Interviewer: How does a small helical binder grip a site made largely of loops, where nonpolar side chains sit among charges and exposed backbone? The target is the putative HNH nuclease YajD, and the binder is a 69-residue minibinder.

The target sequence is: MARKVCASAGCRNITTKRFCSQCQIKVDIRDKESAKKRAKKSAKRYDPKYQAFYKSPEWKALRERKIKQEPLCETCKDNGFIREGQDVDHVIEIKDDFSLRLDITNLRTLCRSCHVHKTVKVRKAREEKNVGRMGW

The starting binder is: SSRERAKEQFILLVRAVAKRQGLTPPSEEKIDAVLSRKPGLLEKLAEGKQASIEEAIRIAREAIEEAQQ

The two are predicted to dock like this:
């Protein structure tokens, strides 16, 4: 690459790269700080007690019990189809009411497809609420 | 055929129930014997009504239990 002026605003240093070495140091520090901030913000979204719950022996035992009692996908069954249950899902999410986390009546057995569909639907509904709030 | 698809569905049901209970599913020969004793089950299952699915589940549990003797 030919030599050119550093792309940083107000900088007149000559470089063969986008930024001169001085501005590259500043960009690297800023990028590292932004990545650290994003990682910290992401960690706050995932409350450790919810992650710990899904790893707990109480949950694993309850999941096993639920899938033994209801071995078929309940959504497929309601629609007149038979499909093996592959996962157990909370009807009321544990982040919305933690007291219901071990209530077997708050559980549904789902096939992989129905579970993925529900997850996408819930995420889309939350995004629609957030877009409305951001509109001011 | 719709009956053939219903039989595949019943076999899948029997295997899923047995798997989740940690039990060996009955052989296809034993499943055929159960279906012979329950005429009309596959036709009802092909209709897809929830009551027919619940009946099929009950019959599947009985077949699995018999196979454990």
């Amino acid at each position: 690459m030919a030599r050119k002026v550093c792309a940083s605003a107000g900088c007149r240093n000559i470089t063969t790269k986008r930024f001169c070495s001085q501005c590259q140091i500043k960009v690297d520090i800023r990028d590292k700080e932004s990545a650290k901030k994003r990682a910290k913000k992401s960690a706050k979204r995932y409350d450790p007690k919810y992650q710990a719950f899904y790893k707990s022996p109480e949950w694993k035992a309850l999941r096993e019990r639920k899938i033994k009692q209801e071995p078929l996908c309940e959504t497929c069954k309601d629609n007149g189809f038979i499909r093996e249950g592959q996962d157990v899902d909370h009807v009321i999410e544990i982040k919305d009411d933690f007291s219901l986390r071990l209530d077997i009546t708050n559980l549904r057995t789902l096939c992989r497809s129905c579970h993925v569909h529900k997850t996408v639907k819930v995420r889309k509904a939350r995004e629609e609420k957030n877009v409305g709030r951001m509109g001011w | 055929s719709s009956r053939e698809r219903a039989k595949e569905q019943f076999i899948l049901l029997v295997r899923a129930v047995a798997k989740r209970q940690g039990l060996t599913p009955p052989s296809e020969e034993k499943i055929d014997a159960v279906l012979s004793r329950k005429p009309g089950l596959l036709e009802k299952l092909a209709e897809g009504k929830q009551a027919s699915i619940e009946e099929a589940i009950r019959i599947a549990r009985e077949a699995i239990e018999e196979a454990q003797q």

Designer: It has to cover nonpolar residues such as the target's P71, L72 and I82 while accommodating charged neighbors such as K77 and E84. All structures and binding effects here are computed, not measured in a laboratory. Of the residues we discuss, those numbered 67 and above are the target's, and the rest are the binder's. Each variant is compared with the best design so far.

Interviewer: Take Q to K at position 9, in helix 1. Q9 rests against the target's I82 and hydrogen bonds to its backbone.

Designer: That is computed to be unfavorable. The variant has no reliable binding pose, so its contacts are unknown. A charged tip may be poorly suited to the space beside I82.

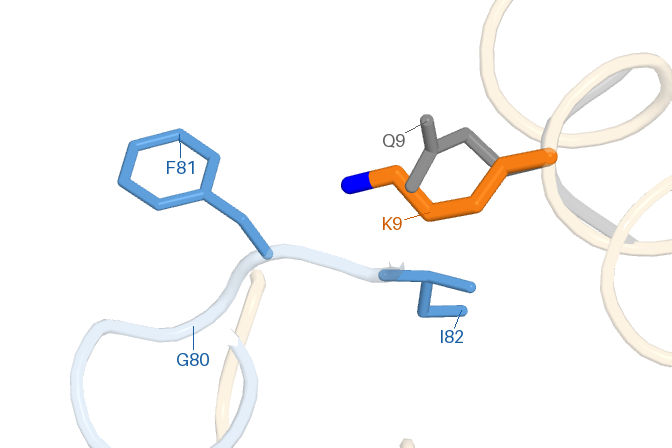
Q to K at position 9, overlaid on the earlier pose, with the old side chain gray, the new one orange and target G80, F81 and I82 blue. Here and below, any dashes link polar atoms that lie close in one sampled model; only those that persist from model to model count as bonds in the text.

Interviewer: And R to E at position 20? This helix 1 arginine touches I67 and P71, forms a salt bridge with E84 and hydrogen bonds to the G85 backbone.

Designer: It underperforms in silico, and the binder cannot be placed with confidence. Glutamate probably repels E84, and it cannot donate that hydrogen bond.

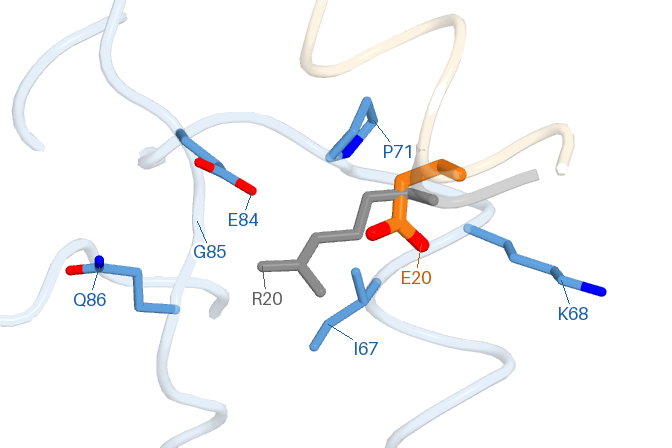
R to E at position 20, near target I67, P71, E84 and G85.

Interviewer: What about E to R at position 8, a helix 1 residue with no consistent target contact?

Designer: The change is predicted to be harmful, leaving the pose uncertain. The contacts don't explain why.

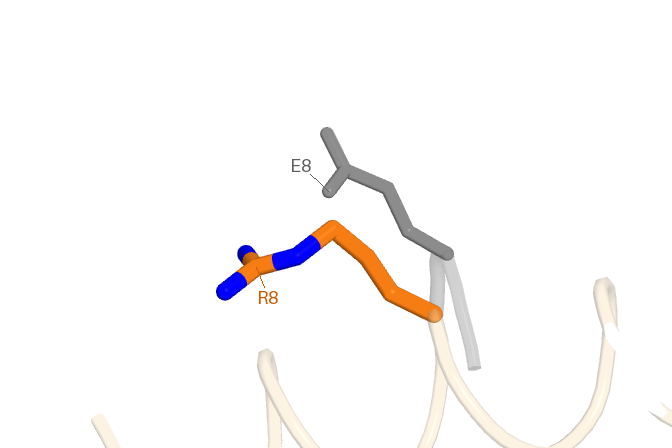
E to R at position 8, with no target residue close enough to show.

Interviewer: G48, in a binder loop, just grazes the target's G80. What does G to Y at position 48 do?

Designer: It is computed to be unfavorable, and no dependable pose emerges. The loop may need glycine's flexibility or small size.

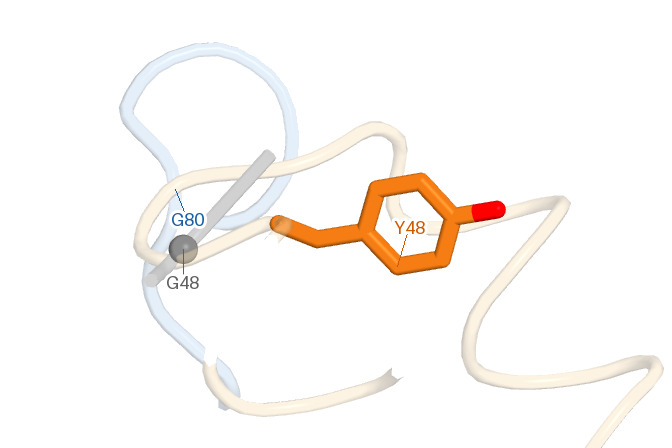
G to Y at position 48, overlaid on the earlier pose beside target G80.

Interviewer: Consider K to I at position 19, where the helix 1 lysine lies against E84 and forms a salt bridge with it.

Designer: Isoleucine underperforms in silico. The binder's placement becomes unclear, plausibly because it loses that charge pairing.

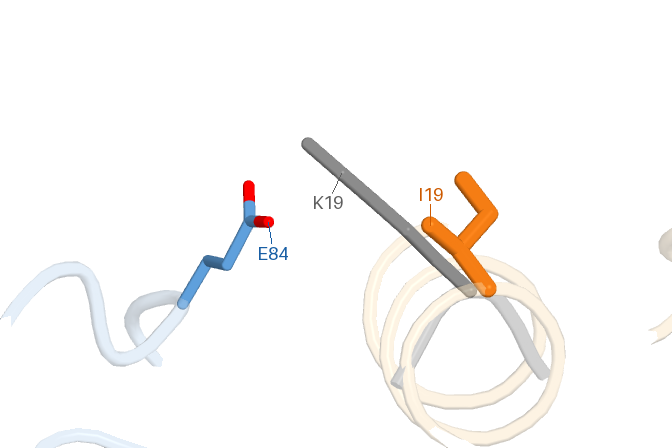
K to I at position 19, overlaid on the earlier pose beside target E84.

Interviewer: In helix 4, Q50 only brushes K77 and D78. How does Q to P at position 50 fare?

Designer: It is predicted to be helpful and is carried forward. P50 settles against D78, and the binder's I53 gains contact with I82, although Q9 loses its hydrogen bond. Proline's rigid ring may steady this part of the helix against the target.

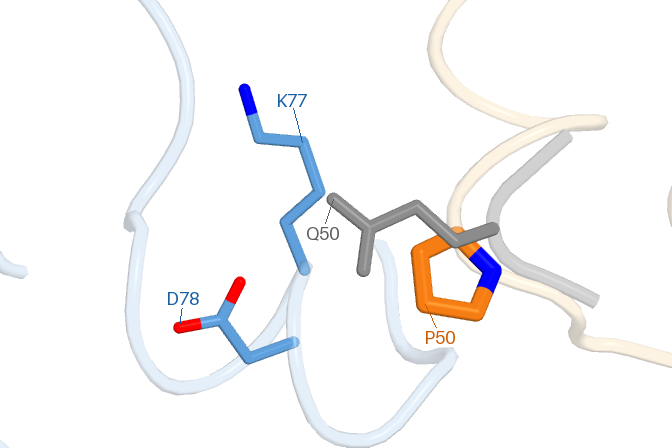
Q to P at position 50, near target K77 and D78.

Interviewer: What about R to F at position 20, replacing the arginine that reaches I67, P71, E84 and G85?

Designer: That is predicted to be harmless, with no clear gain, so arginine stays. Phenylalanine lies against I67, P71 and E84. Its broad ring may compensate for the missing salt bridge and hydrogen bond.

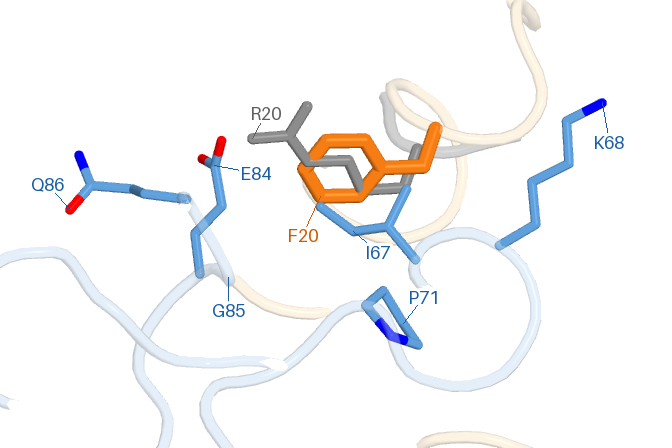
R to F at position 20, near target I67, P71, E84 and G85.

Interviewer: I57, in helix 4, sits against the target's L72. What happens with I to Y at position 57?

Designer: The variant underperforms in silico. Tyrosine keeps L72, adds P71 and hydrogen bonds to E70, but the binder's K19 loses its packing against E84, and R61 its bond to the K68 backbone. The larger ring may shift the binder at its neighbors' expense.

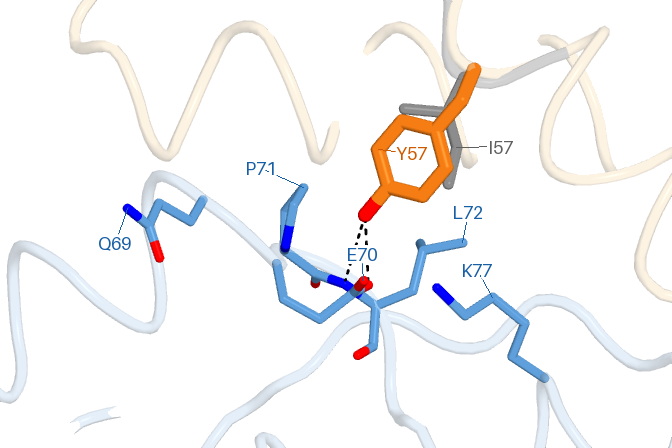
I to Y at position 57, near target E70, P71 and L72.

Interviewer: And E to D at position 54? This helix 4 glutamate touches K77 and pairs with its charge, while lying near the negative E70.

Designer: Aspartate outperforms it in silico and joins P50 in the best design so far. The contacts are the same, including the nearness to E70, so they don't explain the gain. Perhaps a shorter side chain gives up less freedom to form the salt bridge.

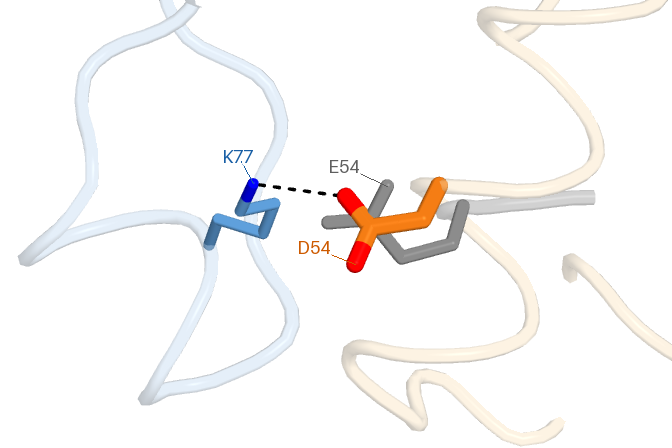
E to D at position 54, beside target K77.

Interviewer: Back in helix 1, L13 touches both L72 and I82. What of L to M at position 13?

Designer: It is computed to be unfavorable. Methionine reaches the same pair, and the binder's Q9 and L12 gain contact with I82 while L45 loses it. Leucine's branched, less flexible shape may fit better.

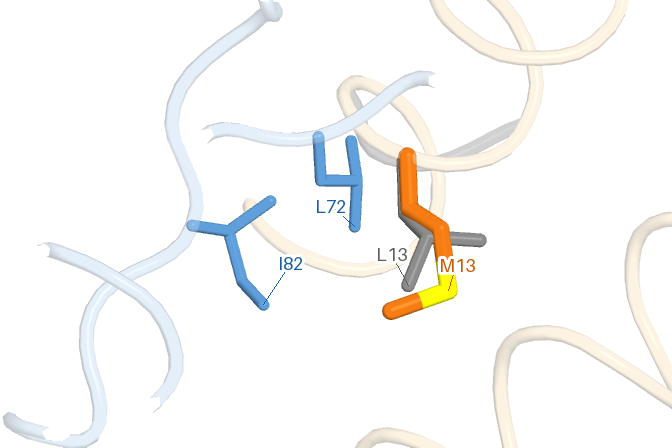
L to M at position 13, near target L72 and I82.

Interviewer: How about V to L at position 17, where the helix 1 valine meets P71?

Designer: That is predicted to be very harmful, with no convincing bound arrangement. Leucine's extra reach may crowd P71 or the binder's own helices.

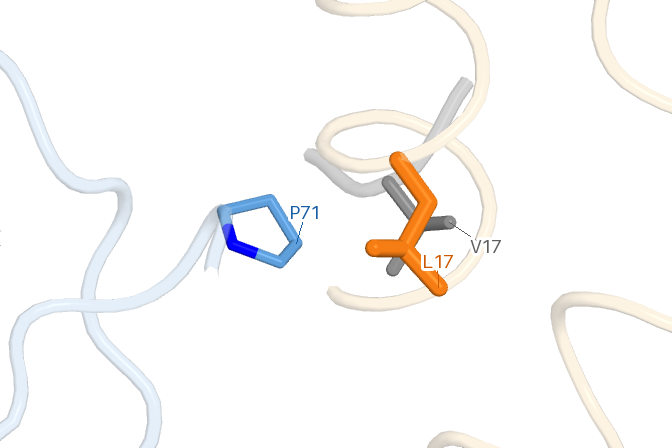
V to L at position 17, beside target P71.

Interviewer: Q9 now makes only glancing contact with I82. What does Q to Y at position 9 give?

Designer: It underperforms in silico by a wide margin, and its pose is unresolved. Taken with lysine, this suggests little room for longer or bulkier side chains here.

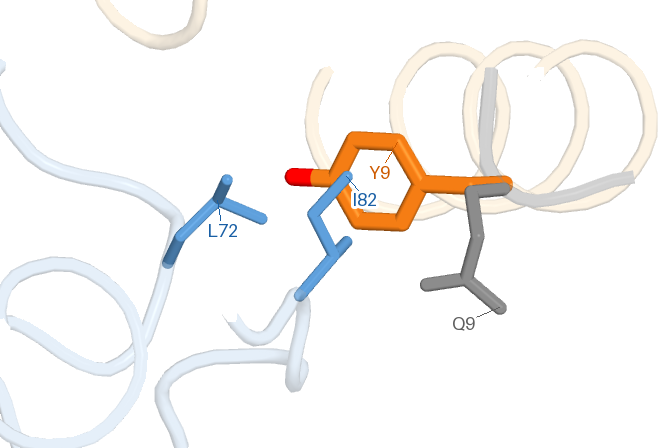
Q to Y at position 9, overlaid on the earlier pose near target L72 and I82.

Interviewer: I53, in helix 4, nestles against K77, G80 and I82. What about I to F at position 53?

Designer: The change is computed to be unfavorable. Phenylalanine keeps those partners and adds F81, while the target's I82 gains contact with Q9 and loses it with L45. The ring probably disturbs the surrounding fit, despite touching more residues.

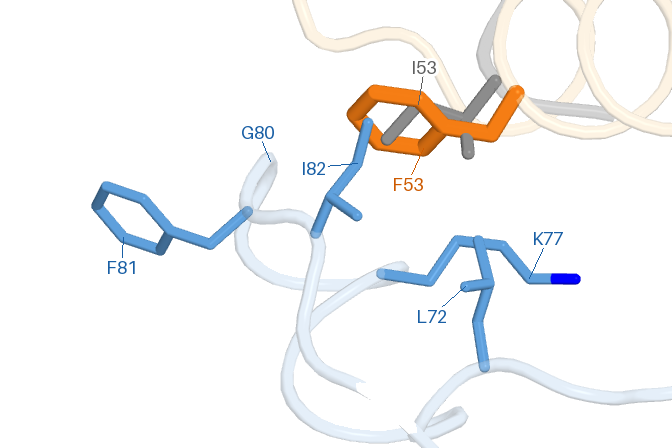
I to F at position 53, near target K77, G80, F81 and I82.

Interviewer: And K to V at position 19, replacing the lysine paired with E84?

Designer: Valine is predicted to be harmful. It scarcely reaches E84, although the binder's L12 now packs against I82, and R20 against E84. As with isoleucine, the lost salt bridge is a likely cause.

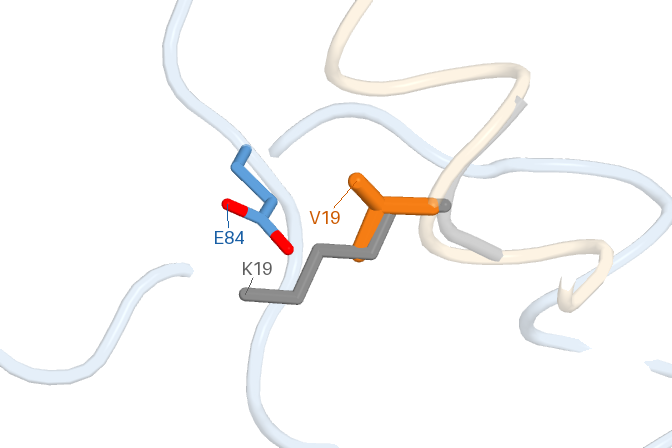
K to V at position 19, beside target E84.

Interviewer: With P50 and D54 in place, G48 still just skims G80. How does G to Y at position 48 fare in this setting?

Designer: It is computed to be strongly unfavorable. Tyrosine rests on G80, but the binder's L45, in helix 3, comes away from I82. Replacing glycine may distort the loop and displace that helix.

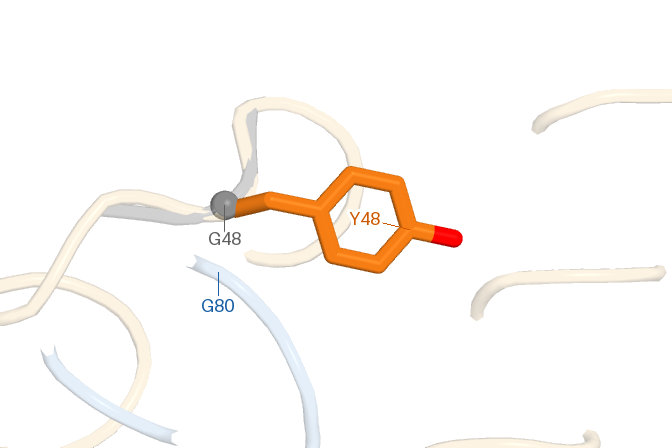
G to Y at position 48, beside target G80.

Interviewer: Consider R to M at position 20. Arginine still covers I67 and P71 and makes its polar links to E84 and G85.

Designer: Methionine underperforms in silico. It touches I67, P71 and E84, just as phenylalanine does, so the contacts alone don't separate them. A thin, flexible chain may offset the lost polar links less well than a flat ring.

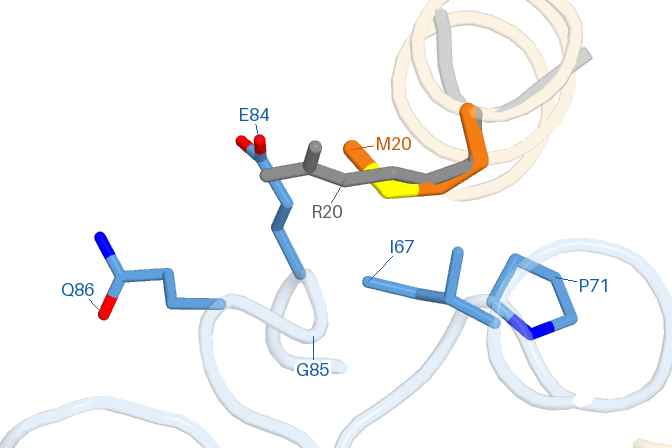
R to M at position 20, near target I67, P71, E84 and G85.

Interviewer: R61, in helix 4, hydrogen bonds to the backbone of K68 and Q69. What follows from R to M at position 61?

Designer: It is predicted to be harmful. Methionine lies against P71, and the binder's Q21 now touches K68 and bonds to its backbone. That apparently falls short of replacing arginine's hydrogen bonds.

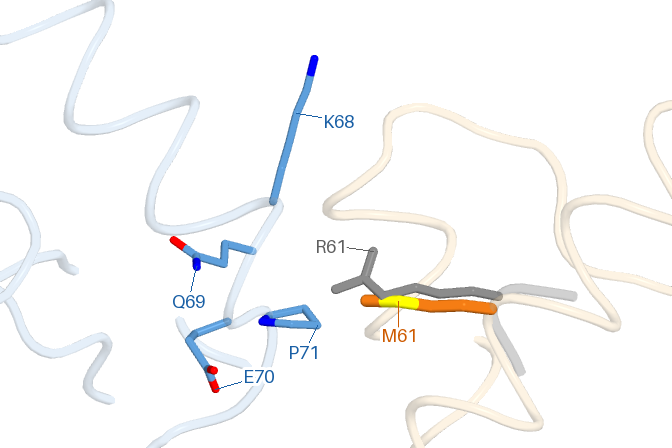
R to M at position 61, near target K68, Q69 and P71.

Interviewer: What about I to R at position 53, where isoleucine meets K77, G80 and I82?

Designer: Arginine is computed to be highly unfavorable, and no trustworthy pose results. It probably brings too much length into a snug spot, along with a positive charge beside K77.

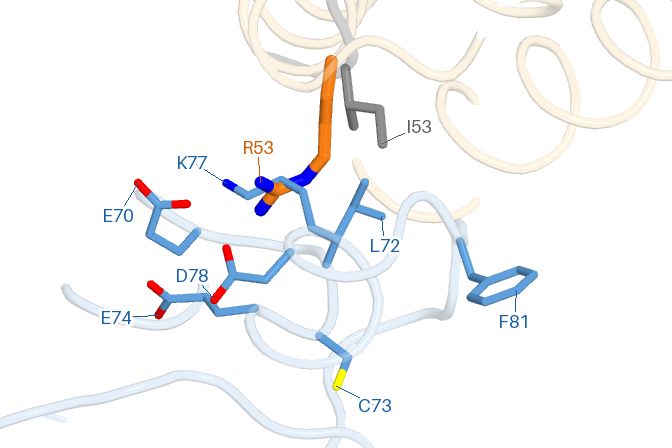
I to R at position 53, overlaid on the earlier pose near target L72, K77, D78 and F81.

Interviewer: A16, in helix 1, touches E84. How does A to I at position 16 turn out?

Designer: It outperforms the best design so far in silico and is kept. Isoleucine reaches P71 and L72 as well as E84. The binder's L12 gains packing against I82, and R20 against E84, while L13 leaves L72 and V17 leaves P71. I16 seems to fill space that alanine leaves open, taking over from its neighbors.

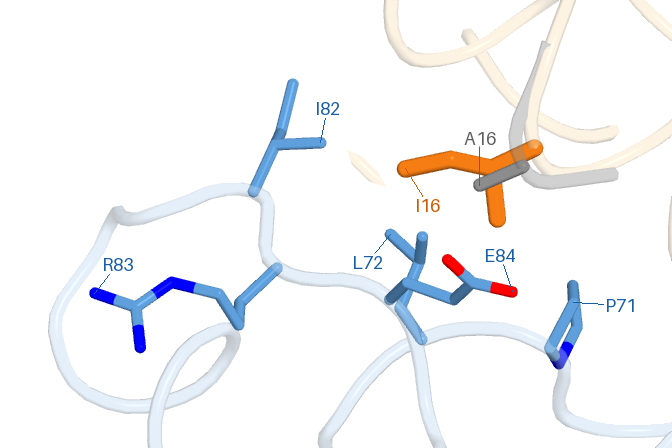
A to I at position 16, near target P71, L72 and E84.

Interviewer: Which design is best overall?

Designer: The one combining Q to P at position 50, E to D at position 54 and A to I at position 16. It far outperforms the start in silico, and its interface is predicted with confidence.

Its sequence is: SSRERAKEQFILLVRIVAKRQGLTPPSEEKIDAVLSRKPGLLEKLAEGKPASIDEAIRIAREAIEEAQQ

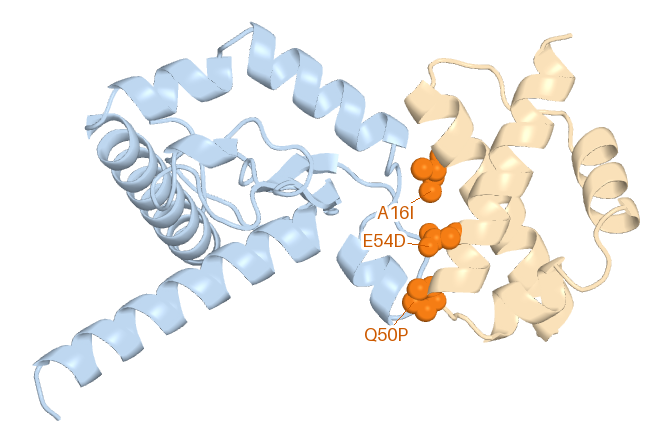
The final complex, with the target pale blue, the binder pale orange and side chains that differ from the start as orange spheres.

Interviewer: So what does this target want from a binder?

Designer: The predictions favor closely fitted aliphatic side chains from helices 1 and 4 over the target's P71, L72 and I82: leucines at 12 and 13, and isoleucines at 16, 53 and 57. Proline at 50 suits the edge by D78.

Around that center, they favor lysine at 19 and arginine at 20 for E84, aspartate at 54 for K77, and arginine at 61 for the K68 and Q69 backbone. Phenylalanine is a comparable option at 20, unlike methionine or glutamate.

They argue against aromatic rings at 9, 48, 53 and 57, positive charges at 8, 9 and 53, leucine at 17, methionine at 13 or 61, and branched nonpolar residues at 19. Added bulk is favored where there appears to be room, as at 16, but elsewhere a new contact often comes at the cost of an existing one.